# Replacing nanobody residues against an S4 domain protein

The surface this nanobody covered was an exposed strand near the target's N-terminus, together with the neighbouring helix end and loops. The target was an RNA-binding S4 domain-containing protein from Actinomycetes. Every structure and effect described here came from computational prediction, not measurement.

Target sequence: MSADETLEVPIRDESIRLGQLLKLAGVVENGALAREVIEAGAVNVGGEVENRRGRQVAPGETVLFDGEEFGLPTVELTPVQE

Starting nanobody: EVQLVESGGGLVQPGGSLRLSCAASGRTSSINAMAWYRQAPGKGRELVAGIFPNGIKLYADSVKGRFTISRDNAKNTLYLQMNSLRPEDTAVYYCAASTRSDRYYFLPNEKYFDYWGQGTLVTVSS

This is the structural model for those sequences.
């Protein structure tokens, strides 16, 4: 179900840091949780686990957040140009 | 209290287009998210597209690239532009709104939506 949808997150710049993307999309409540889920391996970019919260994500790249371990939903995200 | 009224449904041939509208009235300033759901005969109601705070939009994979959700805040109206329509898009389309402030309102969960319209029928057939 949740893997069947994609959130389009508008950004002003040509890319956004992964941790900021998760926070902006509202899937995590703060930067500390963003860091925690990324470091735990719950976030994939382009189908590969990403452990760096500073990874720049460009429009069209797909981010999968598997929130199950944290009691959070599983979602797909992509930045889009404003 | 929020009231939602859909319009724009009808009969259209495959490959055609329709634009659905949902007029919101009442306490519209308390609306945090709006969405379109649809229900085909004999099926459960499914999310089609949503608009959430910060300009975040959500689309079901089955309509991504063909449907566009938008909102005109001055008119308190939600739109769904439906292009390249297929017979499987045949359904009653419902407008939904949420006044919830918790962080989960971004997610495709029908329970987050407290206000619903009566629906507008879209039939895609030759």
């Amino acid at each position: 179900m949740s893997a069947d949808e994609t959130l389009e997150v508008p950004i002003r710049d040509e890319s956004i840091r992964l941790g900021q993307l998760l926070k902006l999309a509202g899937v995590v409540e703060n930067g500390a949780l963003a860091r925690e889920v990324i470091e735990a391996g719950a976030v994939n970019v382009g189908g590969e686990v990403e452990n760096r919260r500073g990874r720049q994500v460009a429009p069209g790249e797909t981010v999968l957040f598997d929130g199950e371990e944290f009691g959070l939903p599983t979602v797909e995200l992509t930045p889009v140009q404003e | 209290e929020v009231q939602l009224v859909e319009s724009g449904g009808g009969l259209v041939q495959p490959g055609g287009s329709l634009r659905l509208s949902c007029a919101a009235s009442g306490r519209t300033s308390s609306i945090n998210a709006m969405a379109w759901y649809r229900q085909a005969p004999g099926k459960g109601r499914e999310l089609v597209a949503g608009i959430f705070p910060n300009g975040i939009k959500l689309y079901a994979d089955s309509v991504k690239g063909r449907f566009t959700i938008s909102r005109d805040n001055a008119k308190n109206t939600l739109y769904l532009q439906m292009n390249s329509l297929r017979p499987e898009d045949t359904a009653v389309y419902y407008c939904a709104a949420s006044t919830r402030s918790d962080r989960y309102y971004f997610l495709p969960n029908e329970k987050y939506f407290d206000y619903w319209g009566q629906g507008t029928l879209v039939t895609v057939s030759s």

Numbering is sequential along each chain rather than by an antibody scheme. At the start, the binder's CDR2 ran alongside that strand, with Lys57 and Tyr59 making backbone hydrogen bonds to target Glu8 and Thr6, respectively. Framework Asp61 extended the pairing to target Asp4. Among the binder's side chains, Ile56 rested against target Leu7, Val9 and Ala25, Leu58 against Glu5 and Leu7, and Pro108 of CDR3 against Glu5.

Each candidate was built from the incumbent, the best design so far, and compared with it.

## Gly55→Asp and Phe106→Gln

These replacements were predicted to be harmless but brought no gain, and were not kept. In CDR2, Asp55 only grazed target Glu8 and Pro10, as glycine had. In CDR3, Gln106 brushed target Pro73, whereas phenylalanine had lacked a steady partner. Binder Ile56 lost contact with target Val9 at no evident cost.

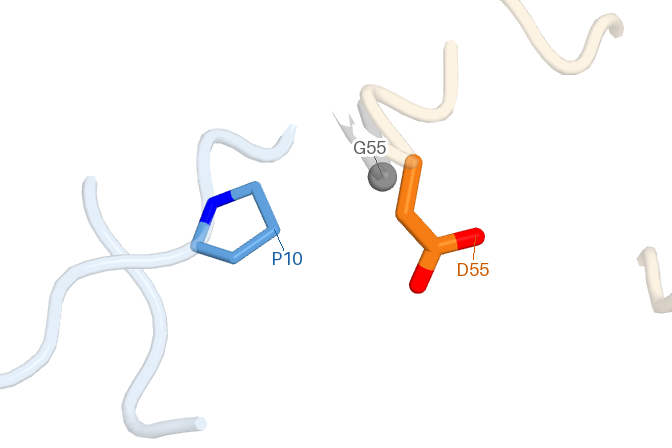
Gly55→Asp beside target Pro10, with the old side chain gray, the new one orange and the target blue. Each close-up shows one of several predicted models, with close polar atoms joined by dashes; the text goes by what most predictions agree on, which may be fewer bonds.

## Arg103→Leu and Phe106→Glu

The predicted effect of this pair was neutral, leaving the starting design as incumbent. Neither CDR3 position engaged the target steadily before or after, which probably explains why a sizeable change in charge mattered so little.

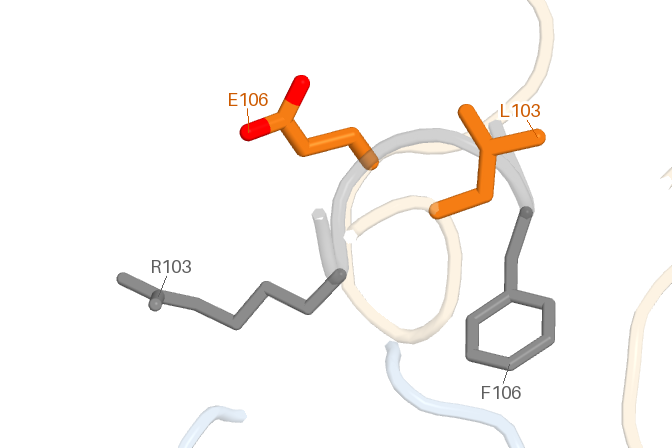
Arg103→Leu and Phe106→Glu, with the old binder laid onto the new pose and no target residue near enough to draw.

## Tyr59→Trp and Leu107→Phe

Enlarging these side chains was predicted to neither stabilize nor destabilize the complex, so the incumbent stayed. Trp59 preserved tyrosine's backbone bond to target Thr6 and its contact with Glu8. In CDR3, Phe107 settled against target Val27, Pro73 and Val75, where leucine had only skimmed the latter two. The extra contact did not translate into an advantage.

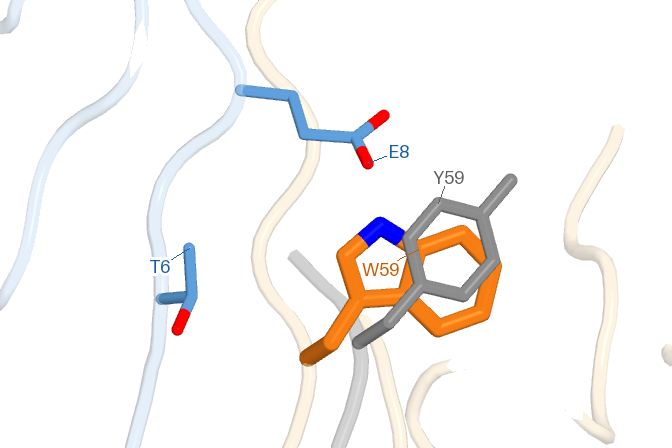
Tyr59→Trp beside target Thr6 and Glu8.

## Leu58→His, Tyr59→Met and Leu107→Ile

This candidate was predicted to destabilize the complex severely and was dropped. It could not be placed reliably on the target, so its new contacts are unknown. Binder Leu58 and Tyr59 had lain along the target strand, and a polar histidine may cover target Leu7 less well than leucine, although any of the replacements could have contributed.

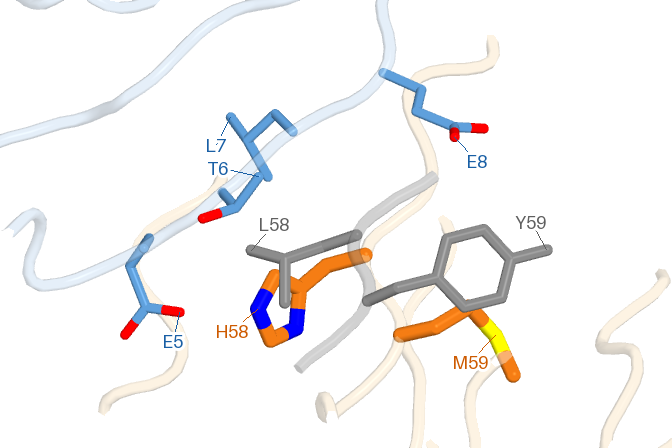
Leu58→His and Tyr59→Met with target Glu5, Thr6, Leu7 and Glu8.

## Leu58→Thr, Arg103→Lys and Leu107→Ser

Together these were predicted to be harmful, and none was carried forward. No trustworthy binding geometry emerged. Binder Arg103 had lacked a steady partner, so suspicion falls more on the leucines, whose small polar substitutes offered less nonpolar surface to target Leu7 and the Pro73 region.

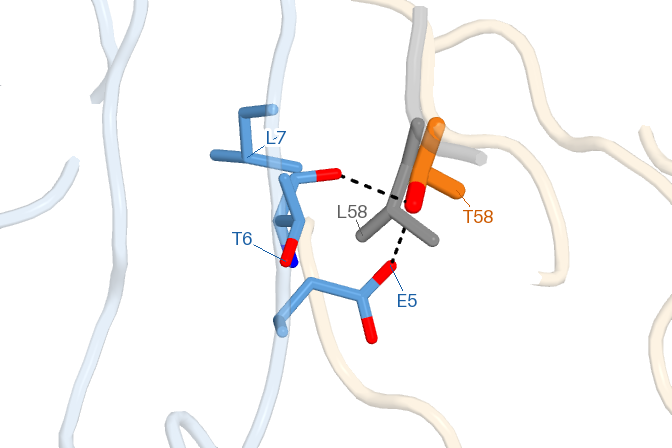
Leu58→Thr with target Glu5, Thr6 and Leu7.

## Asn54→Val, Lys57→Tyr and Tyr59→Arg

These CDR2 replacements were predicted to be very harmful and were discarded. The candidate's placement was too uncertain to read contacts from. Previously, binder Asn54 had lightly touched target Pro10 and Leu24, while Lys57 and Tyr59 paired with the strand. Backbone bonds need no particular side chain, but the new ones may have disturbed the shape that presented them.

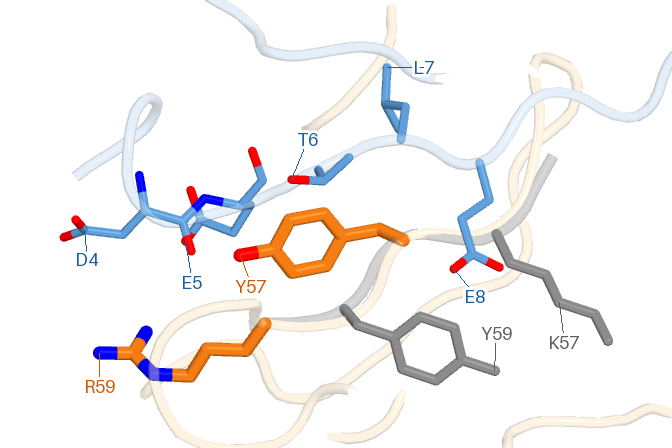
Lys57→Tyr and Tyr59→Arg laid onto the earlier design's pose, beside target Asp4 through Glu8.

## Ile56→Val and Tyr105→Gln

This pair was predicted to stabilize the complex greatly, and the candidate became the incumbent. The shorter Val56 kept target Val9 but gave up Leu7 and Ala25. In CDR3, Gln105 lay against target Pro73, whereas tyrosine had made no lasting contact, and Pro108 eased away from target Glu5. Smaller side chains may have let the binder seat differently, but neither replacement was tested alone.

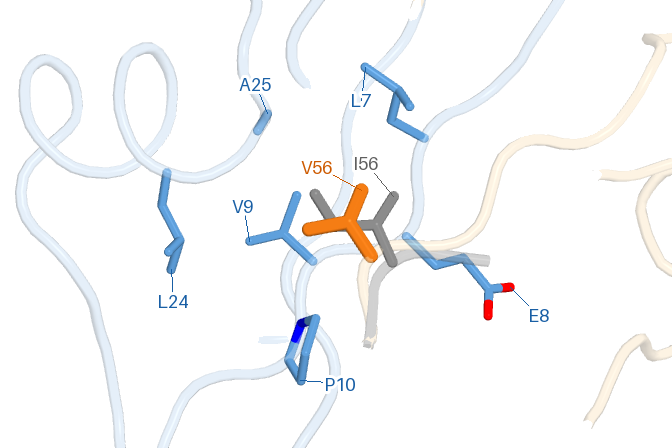
Ile56→Val among target Leu7, Val9, Ala25 and their neighbours.

## Arg103→Leu and Pro108→Leu

Leucine at both CDR3 positions was predicted to be very helpful, and both were kept. In the incumbent, binder Arg103 had formed a salt bridge with target Glu29, which Leu103 exchanged for packing against Gly26 and Glu29. Binder Leu108 reached target Glu5 and Pro73, where proline had only grazed Glu5.

Binder Tyr104 also gained a backbone hydrogen bond with target Gly26. Removing proline's constraint may have helped the loop settle. Arg103→Leu had earlier been part of a neutral pair, so any benefit from it probably depended on its surroundings.

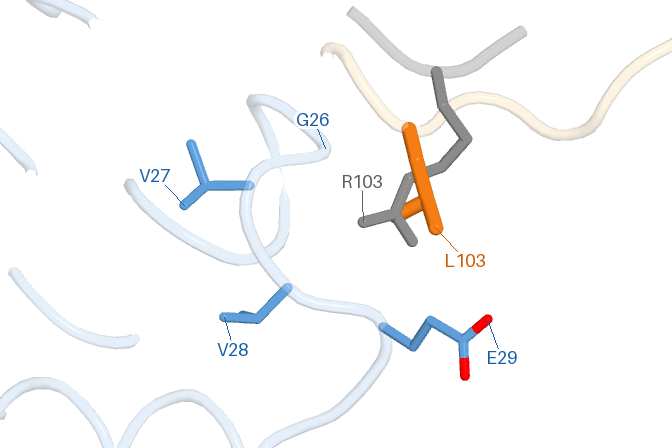
Arg103→Leu beside target Gly26, Val27, Val28 and Glu29.

## Asn54→Trp and Tyr104→Ser

A large destabilization was predicted for this candidate, so the incumbent stood. Binder Tyr104 had nestled among target Leu7, Val27, Phe65, Pro73 and Val75, a hydrophobic patch that serine is too small to cover. Binder Asn54 had hydrogen bonded to the backbone of target Leu24. Disrupting either could explain the result, but there was no dependable new pose to inspect.

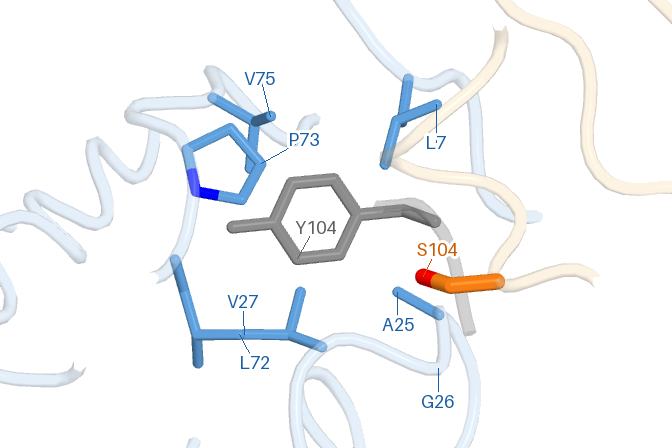
Tyr104→Ser with target residues including Leu7, Val27, Pro73 and Val75.

## Tyr59→Arg and Leu103→Asn

The combination was predicted to be strongly harmful and was rejected. Binder Arg59 retained the backbone bond to target Thr6 and added a salt bridge with Glu8. However, Asn103 lost leucine's hold on target Gly26 and Glu29, and binder Leu58 and framework Lys64 lost their contacts with target Thr6. An exposed salt bridge competes with water and may have been poor compensation.

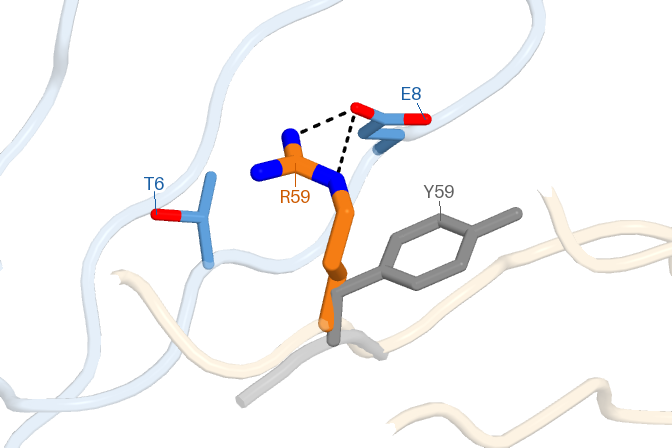
Tyr59→Arg beside target Thr6 and Glu8.

## Ala33→Asp, Tyr104→Trp and Leu108→Met

These replacements were predicted to be helpful, and all passed into the new incumbent. Binder Trp104 lay against target Val27, Phe65, Leu72, Pro73 and Val75. It hydrogen bonded to the backbone of target Val27, in place of tyrosine's bonds to Gly26 and Pro73. Target Leu7, which tyrosine had touched, was now met by binder Val56 and Leu103.

Binder Met108 kept target Pro73 but not Glu5, and Asp33 in CDR1 had no steady partner. The larger ring is a plausible source of the gain, though it was not isolated.

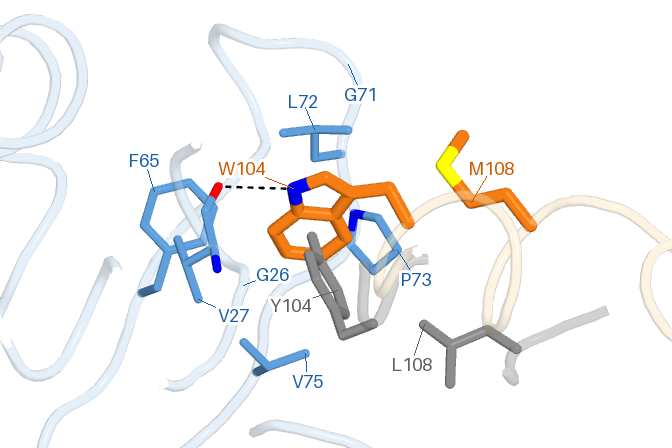
Tyr104→Trp and Leu108→Met near target Val27, Phe65, Leu72, Pro73 and Val75, with the old binder laid onto the new pose.

## Tyr59→Arg, Trp104→Gly and Met108→Leu

This set was predicted to destabilize the complex sharply and was not adopted. Binder Gly104, having no side chain, lost all of tryptophan's steady contacts. Leu108 still met target Pro73 and Arg59 bridged to target Glu8, but binder Lys64 lost its hydrogen bond to target Thr6 and its salt bridge with Glu76. Uncovering the hydrophobic patch was probably a major cost.

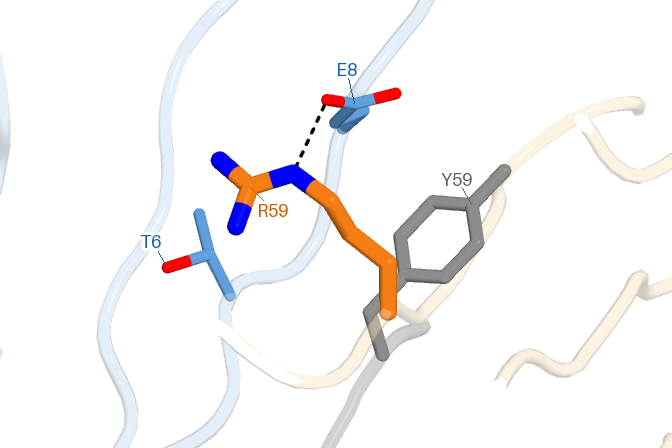
Tyr59→Arg with target Thr6 and Glu8.

## Gly55→Thr and Leu107→Asn

The pair was predicted to be highly harmful, leaving the incumbent in place. Binder Thr55, like glycine, only skimmed target Glu8 and Pro10. Binder Asn107 traded leucine's packing against target Glu5 and Pro73 for a hydrogen bond to Glu5. Lost nonpolar cover may explain the outcome, though threonine could also have strained the CDR2 turn.

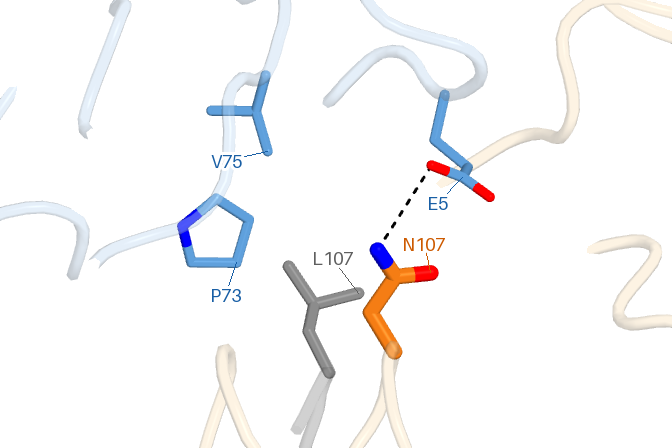
Leu107→Asn beside target Glu5, Pro73 and Val75.

## Asn54→Arg, Lys57→His and Leu103→Met

Predicted to destabilize the complex greatly, this candidate was set aside. Binder Arg54 and His57 preserved the hydrogen bonds to the backbones of target Leu24 and Glu8. Met103 kept target Val27 but shifted from Leu7 and Gly26 toward Val28 and Glu29. Binder Trp104 gained target Leu7 while losing Phe65, Leu72 and its bond to Val27, suggesting that the ring had slipped from its favoured seat.

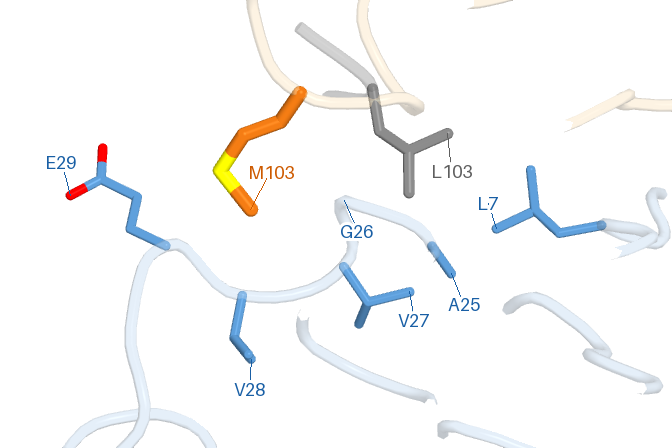
Leu103→Met with target Leu7 and Ala25 through Glu29.

## Trp104→Ser and Met108→Phe

These replacements were predicted to be very harmful and went no further. Neither new residue held a steady contact, so tryptophan's cover of the hydrophobic patch and methionine's contact with target Pro73 both vanished. Binder Leu107 also lost target Glu5. An aromatic ring at binder position 108 apparently could not stand in for one at 104.

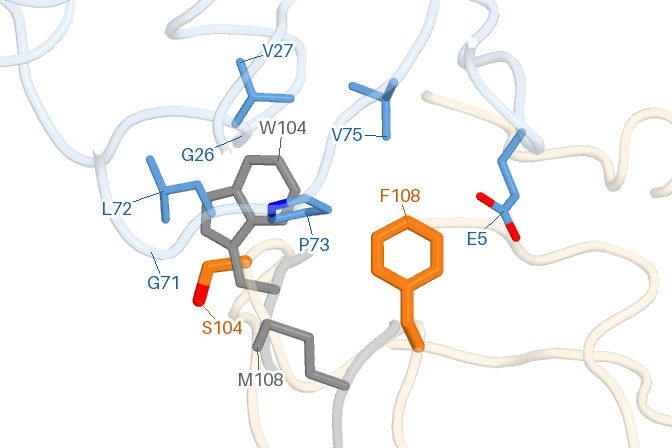
Trp104→Ser and Met108→Phe with target residues including Glu5, Val27, Leu72, Pro73 and Val75.

## Phe52→Leu and Leu103→Ser

The prediction here was severe destabilization, and the incumbent remained. Binder Ser103 lost leucine's contacts with target Leu7, Gly26 and Val27, while Leu52 in CDR2 lost phenylalanine's faint touch on Leu7. Binder Asn54 also let go of target Leu24, and Val56 of target Leu7 and Val9. The smaller side chains may have loosened the region where CDR2 and CDR3 met the target together.

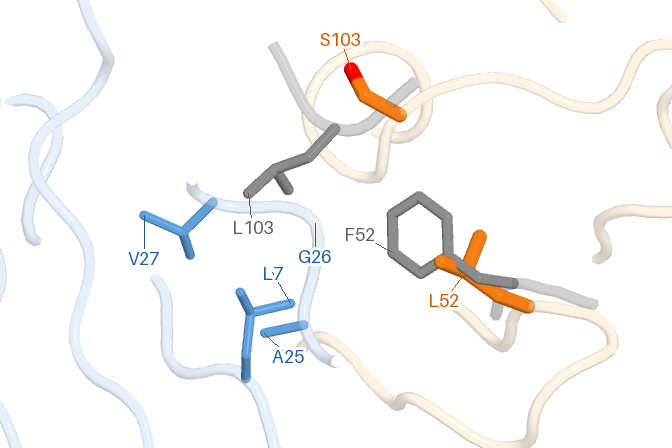
Phe52→Leu and Leu103→Ser beside target Leu7, Ala25, Gly26 and Val27.

## Val56→Leu and Tyr59→Arg

This pair was predicted to be harmful and was not kept. Binder Leu56 retained target Val9 but exchanged Leu7 for Ala25. Arg59 again formed a salt bridge with target Glu8, while binder Lys64 lost target Thr6 and Asn54 lost its bond to target Leu24. Binder Asp61 gained a hydrogen bond to target Thr6 but approached the like-charged Glu76. Either replacement could have shifted the fit along the strand.

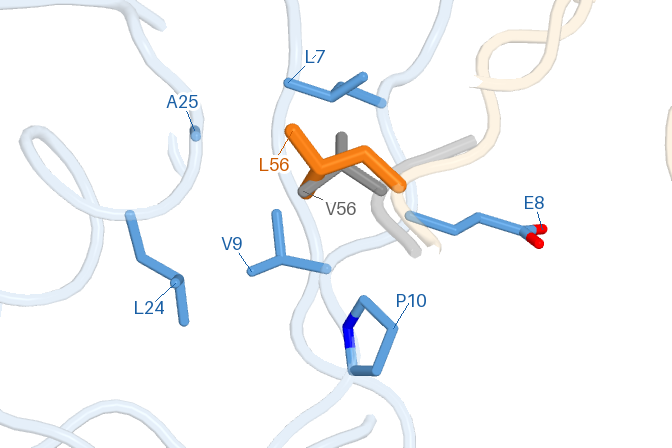
Val56→Leu among target Leu7, Val9, Leu24, Ala25 and their neighbours.

## The resulting design and what the target wants

The best design came from the Ala33→Asp, Tyr104→Trp and Leu108→Met candidate. Relative to the start it carried Ala33→Asp, Ile56→Val, Arg103→Leu, Tyr104→Trp, Tyr105→Gln and Pro108→Met. It was predicted to form a far more stable complex, with a confidently modelled interface.

Final nanobody: EVQLVESGGGLVQPGGSLRLSCAASGRTSSINDMAWYRQAPGKGRELVAGIFPNGVKLYADSVKGRFTISRDNAKNTLYLQMNSLRPEDTAVYYCAASTRSDLWQFLMNEKYFDYWGQGTLVTVSS

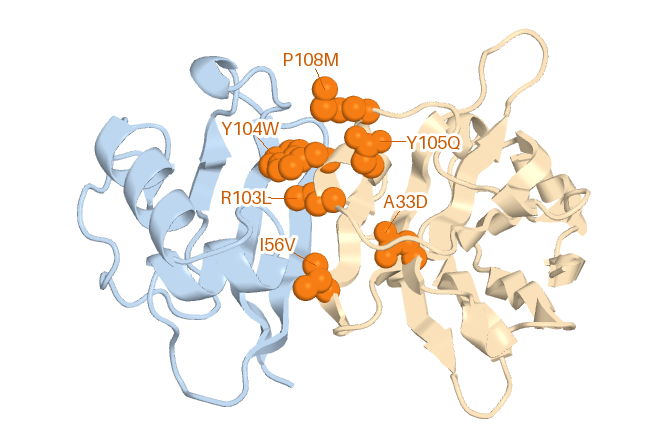
The whole final complex, with the target pale blue, the binder pale orange and side chains that differ from the start as orange spheres.

The predictions favour a binder that pairs with the target strand and covers the hydrophobic patch beside it. Binder Lys57, Tyr59 and Asp61 supply the backbone pairing, supported by Asn54 at target Leu24 and Lys64 at target Thr6 and Glu76. Along this stretch, the favoured designs had a compact valine at 56, leucine at 58 and an aromatic residue at 59.

In CDR3, the predictions favour a large aromatic at 104, tryptophan in the best design, over target Val27, Phe65, Leu72, Pro73 and Val75. They also favour leucine at 103 and nonpolar side chains at 107 and 108 against target Pro73.

They argue against small residues at binder position 104 and polar ones at 58, 103 or 107. Arginine at 59 also looks best avoided, since every candidate carrying it fared worse, even when it formed a salt bridge. Because replacements always came in groups, these preferences are inferences rather than isolated effects.